Student: What surface does this minibinder cover on pseudouridine synthase from Kiritimatiella glycovorans?

The target is: MIAGGRIQVNGETVCEQGIKVDPVQDDIRMDGRVVRRESKVVYILNKPPGVMCTNDDPQSRPLYRDLFPADAGRLFPVGRLDCMSEGLLLVTNDGDLAHRLMHPRYGFHKTYLARTPDRVTAEQMKRMEQGVEEGGERLRALRVRRERGAGPGTRLRIVLGEGRNRHIRRMFKALGLRIDRLKRVKLGPLVLGGLPQGSWRELRPQELRQLQVSSHQRDA

The 68-residue starting binder is: MRARRRAKRLAKRLRRYQRRRFSNPGYLRILDSQLDRLEAGTFDPDHPNYDPAVRWLYDEFVEAEGLR

Predicted structure:
Amino acid sequence: MIAGGRIQVNGETVCEQGIKVDPVQDDIRMDGRVVRRESKVVYILNKPPGVMCTNDDPQSRPLYRDLFPADAGRLFPVGRLDCMSEGLLLVTNDGDLAHRLMHPRYGFHKTYLARTPDRVTAEQMKRMEQGVEEGGERLRALRVRRERGAGPGTRLRIVLGEGRNRHIRRMFKALGLRIDRLKRVKLGPLVLGGLPQGSWRELRPQELRQLQVSSHQRDA
Amino acid sequence: MRARRRAKRLAKRLRRYQRRRFSNPGYLRILDSQLDRLEAGTFDPDHPNYDPAVRWLYDEFVEAEGLR
């Protein structure tokens, strides 16, 4: 490989074999062209409804990766949101990190805002916290509170300690409640904030550190 | 003819709204594709054969503009 071209590191042509480079720190070029660093990046995405959290959809529905530039390379979603669910999704080019963060032992608490056209009684909210039976499973939320919001219907803030398949939607079904919007607004230490729908940004260094610390110290 | 003109005007307003509301080029392309289906079909917000994703965009637009 090196014999086939001229490599520049920080503006200097490398003529010696065995020179060590840091692809994150050094400016590396081949024949004057920048060699892309394989820097690992984690993005936070405000996933819009109608977009799939997969890299392969047999029905060719829009994918989360369609929201990123074509030159972003191979991306991996960290966890999933249902197609018609919205909000906080982590996306990374680091497949190993994506795998680690999805591991159940690092089970981050997740906070959702749910909107229903139905009236929700205090008894139904208590049932969500105690647990409801659906599909042979007991589905439980750690915390359910009413949330103020514009527009008709009821808004609930729901904290999950676990994320079973379609957890909140199945809870609502078991209680006879419809759901017309479901948005994840918090994932562990991360808060979606004012990030516009359909937009993404890189995690801040502090956020990335908090995420990695939380995943290793879950039991503490 | 009248329904088609209404759908065209609605799609034009929704395209303007989405461009004010969102900045991600990939998402705007997705929404444009959905609005093309609105113009090609008989989308009616009060009719059961609407596209749910277009209905979601319509509902957000109406709520944001205070039109309800």

Tutor: Mostly loops, with some helix and strand. Binder Y27, I30 and W56 together cover target P48, P49, P62 and L67, a largely nonpolar patch. Binder F22 and N24 meet target Q197 and G198, and binder E63 forms a salt bridge with target R115. All structures and binding effects here are computed predictions, not measurements.

Student: What does the first step, N24F, W56Y and E63K, do?

Tutor: Computed binding goes down sharply, and the binder has no reliable placement. Phenylalanine cannot reproduce N24's hydrogen bonds to the target backbone at L67 and G198, tyrosine offers target P49 a smaller ring, and lysine may repel target R115. Any of these could be responsible.

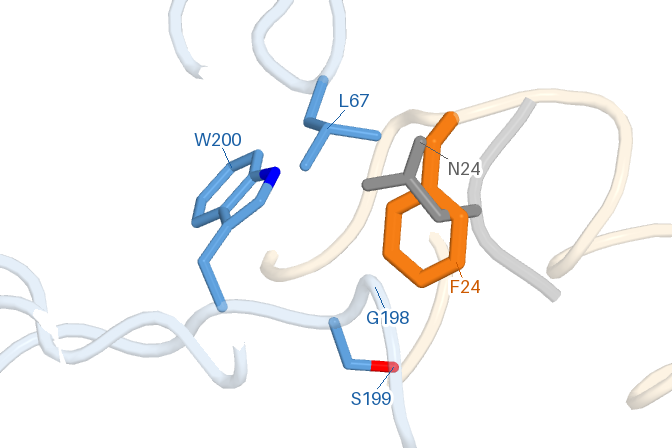
N24F near target L67, G198, S199 and W200, with the old side chain gray, the new one orange and target residues blue. Only one of the repeated predictions is pictured each time, with dashes for its possible hydrogen bonds; the discussion ignores those that don't recur across predictions.

Student: And S33R, in helix 2?

Tutor: The predicted effect is positive, making this the incumbent, the design that further steps build on. Neither side chain steadily touches the target, so the benefit may be indirect. Binder R21 gains a hydrogen bond to target Q197 and binder Y27 one to the backbone of target P49, while binder W56 leaves Q197.

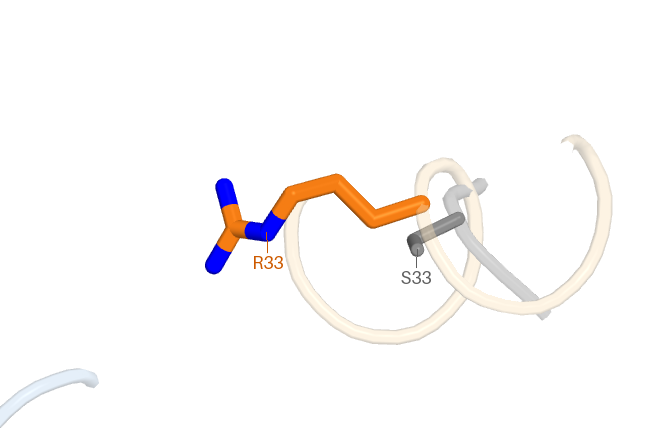
S33R, with no target residue close enough to draw.

Student: What about I30M, in the same helix?

Tutor: Computed binding drops steeply, so isoleucine stays. It rests against target P62, whereas the variant cannot be confidently placed. Both residues are hydrophobic, which suggests that the compact, branched shape matters.

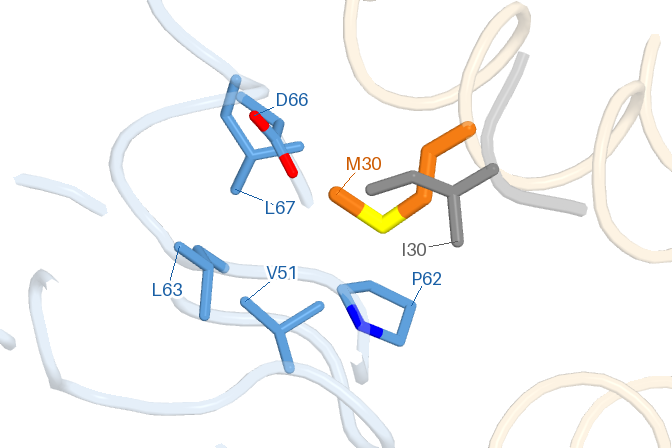
I30M near target V51, P62, D66 and L67.

Student: How does F22M fare?

Tutor: Its predicted effect is strongly negative, and it is discarded. F22, in a binder loop, lies against target Q197; with methionine the whole arrangement becomes uncertain. A flat ring may support this loop better than a flexible chain.

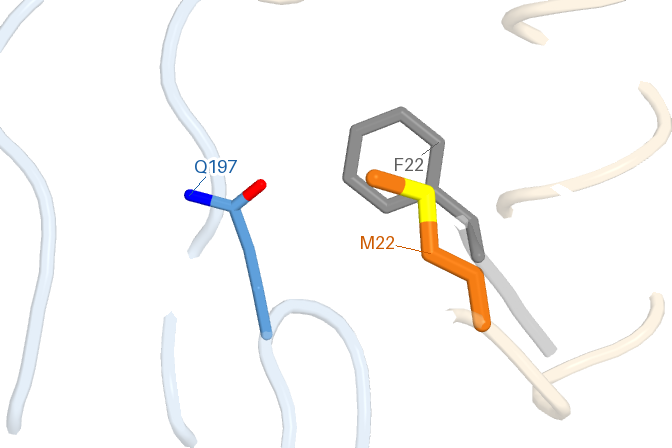
F22M beside target Q197.

Student: And R21L, in helix 1?

Tutor: Computed binding goes down, so arginine remains. Leucine cannot keep the hydrogen bond to target Q197 and finds no steady contact. A new salt bridge between binder E60 and target R115 apparently fails to compensate.

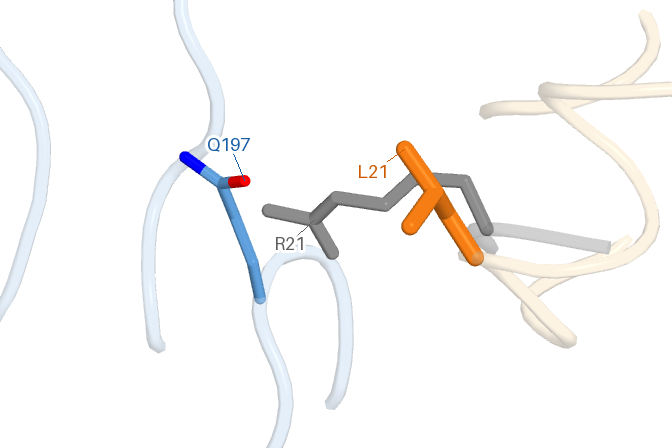
R21L beside target Q197.

Student: What happens with N24G, R37Q and E63G?

Tutor: A large fall in computed binding leaves the incumbent in place. The variant has no dependable position. The glycines remove side chains that bonded to target L67, G198 and R115, and may loosen the binder. R37 had no steady contact, but the three effects cannot be separated.

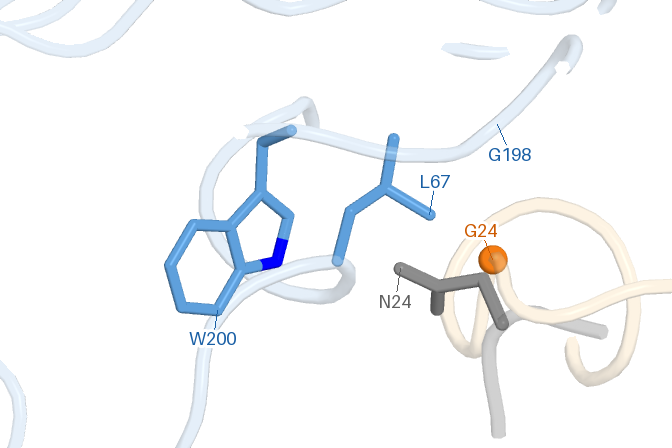
N24G laid onto the earlier design's pose, near target L67, G198 and W200.

Student: And N24S, Y27L and Q34E?

Tutor: Computed binding goes up, and all three carry forward. Serine keeps the backbone hydrogen bond to target G198 but releases L67. Leucine retains target P48 and meets G198, giving up tyrosine's contacts with P49, V51 and L67. E34 reaches target P62, where glutamine made no steady contact.

Elsewhere, binder R29 hydrogen-bonds to the backbone of target D66, and binder I30 adds target D66 and L67, while binder R21 and F22 lose their hold on target Q197. Smaller side chains may let helix 2 settle differently, though no single replacement can take the credit.

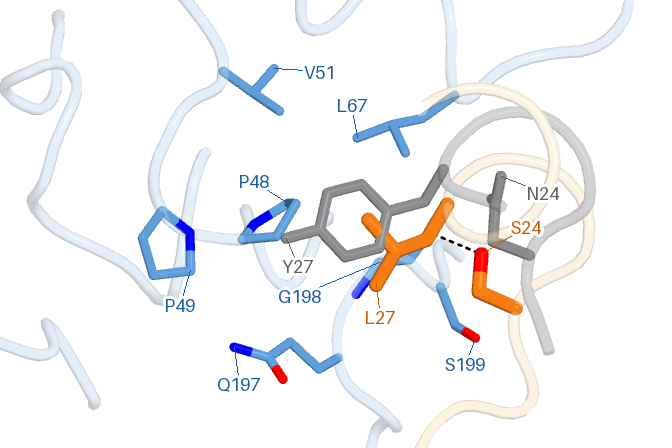
Y27L and N24S among target P48, P49, V51, L67, Q197 and G198.

Student: What does P52Q do in helix 3?

Tutor: Computed binding is essentially unchanged, and proline stays. Contact shifts from target C83 to neighbouring M84, seemingly an even trade.

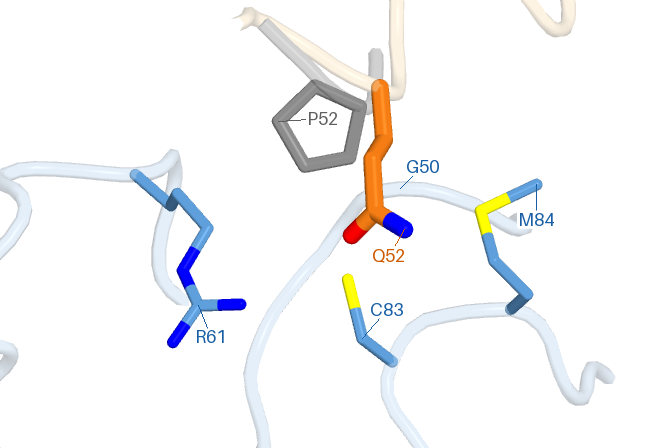
P52Q near target G50, R61, C83 and M84.

Student: How about A53V with Y58I?

Tutor: The pair has a positive predicted effect and joins the incumbent. Valine keeps alanine's contact with target G50 and also reaches P62, while binder P52 gains contact with G50. Filling a small gap is a plausible reason. Position 58 has no steady contact either way, but may still contribute.

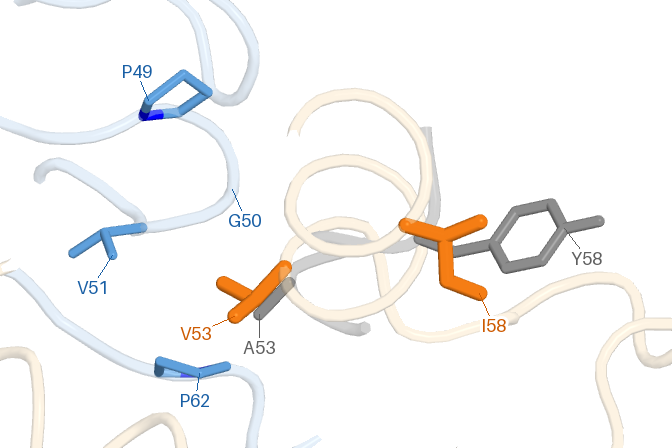
A53V and Y58I, with target P49, G50, V51 and P62.

Student: What follows from R21Y, L27Y and R29Y?

Tutor: Computed binding falls far, with no trustworthy placement, and the set is dropped. Binder R21 only grazed target Q197, but binder R29 bonded to target D66, and binder L27 fitted against target P48, Q197 and G198. Tyrosine was accommodated at 27 earlier; perhaps it now crowds the interface, or the lost arginines matter more.

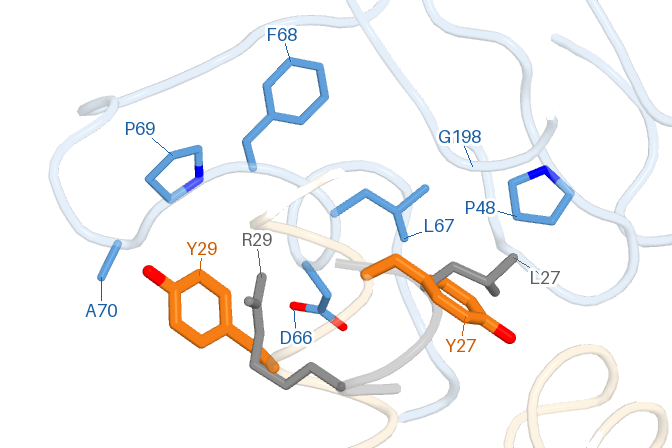
L27Y and R29Y near target P48, D66, L67, F68 and G198.

Student: And Y17F, in helix 1?

Tutor: Computed binding rises, and the replacement is kept. Neither ring steadily touches the target, and binder P52 loses its contact with target G50. The contacts do not explain this gain.

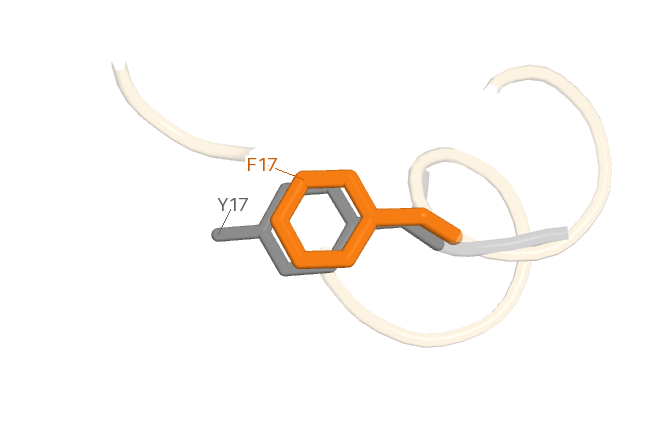
Y17F, with no target residue near enough to show.

Student: What about M1Q, R19K and G26E?

Tutor: The predicted effect is heavily negative, so the incumbent stands. The variant's placement is unresolved. M1 and R19 had no steady contacts, while G26 in helix 2 brushed target D66 and L67. Glutamate there could crowd both and repel D66, although that replacement is not isolated.

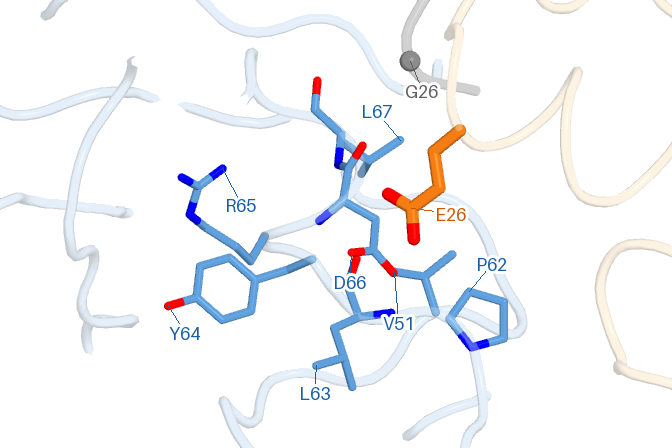
G26E laid onto the earlier design's pose, near target P62, R65, D66 and L67.

Student: And G26R, P52S and V53Y?

Tutor: Computed binding again goes far down, with no convincing arrangement, and none is retained. Opposite charges at 26 both accompany losses, hinting at a shortage of space. However, tyrosine may also overfill valine's place against target G50 and P62, and serine replaces the proline touching target C83.

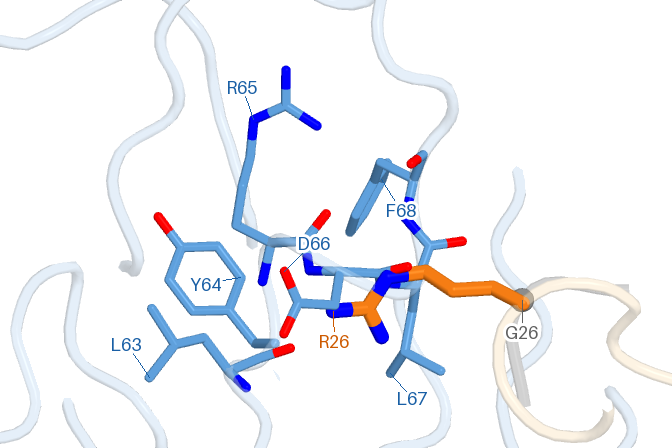
G26R laid onto the earlier design's pose, near target R65, D66, L67 and F68.

Student: How do F22I, P52A and E60T fare?

Tutor: Their predicted effect is strongly negative, and they are rejected. Threonine loses E60's salt bridge with target R181 and only skims P49 and Q197. Alanine loses target C83, isoleucine loses F22's faint touch on target Q197, and binder W56 leaves target P48. Helix 3 may lose several supports together.

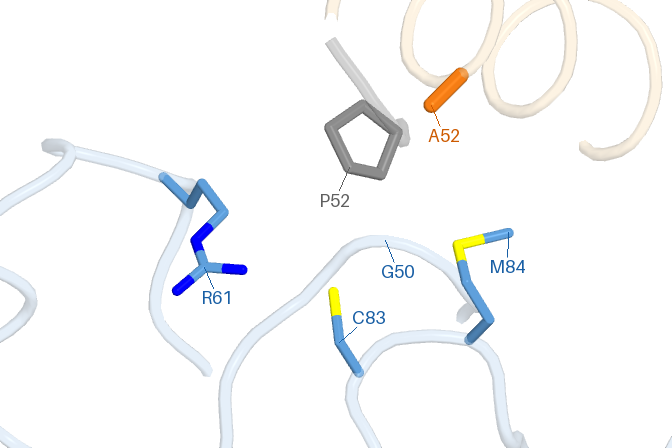
P52A near target G50, R61, C83 and M84.

Student: What about F22Y, S24T and L27K?

Tutor: Computed binding plunges, and the incumbent is unchanged. The variant cannot be placed with confidence. Lysine would put a charge beside nonpolar target P48, threonine's methyl might disturb the hydrogen bond to target G198, and tyrosine adds a hydroxyl to a ring that scarcely met target Q197.

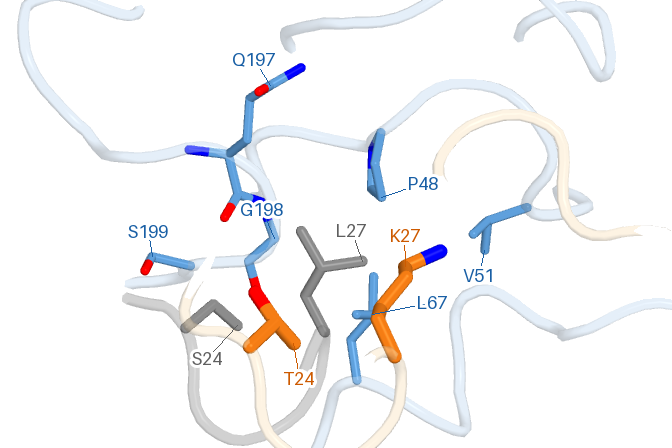
S24T and L27K laid onto the earlier design's pose, near target P48, L67, Q197 and G198.

Student: Which design comes out best overall?

Tutor: The one carrying Y17F, N24S, Y27L, S33R, Q34E, A53V and Y58I. Its computed binding is far above the start's, and its interface is confidently predicted.

Its sequence is: MRARRRAKRLAKRLRRFQRRRFSSPGLLRILDRELDRLEAGTFDPDHPNYDPVVRWLIDEFVEAEGLR

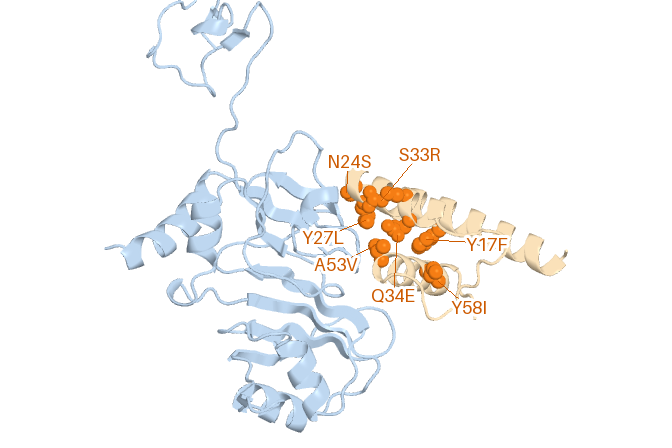
The final complex, with the target pale blue, the binder pale orange and side chains that differ from the start as orange spheres.

Student: So what does this target want from a binder?

Tutor: The predictions favor well-fitted hydrophobic side chains over its proline-rich surface: binder L27 against target P48, Q197 and G198, I30 against target P62, D66 and L67, V53 against target G50 and P62, and W56 across target P48 and P49. Binder P52 meets target C83, though glutamine does about as well.

Around these, they favor polar partners: a small hydrogen-bonding S24 for the backbone of target G198, R29 for the backbone of target D66, R33 for a salt bridge with that same aspartate, and acidic E60 for target R181. They also prefer phenylalanine at binder 17 and 22.

They disfavor methionine at binder 22 or 30 and leucine at 21. Less certainly, since these replacements come in groups, they argue against bulk at 26 or 53, charge at 27, and removing the acid at 60.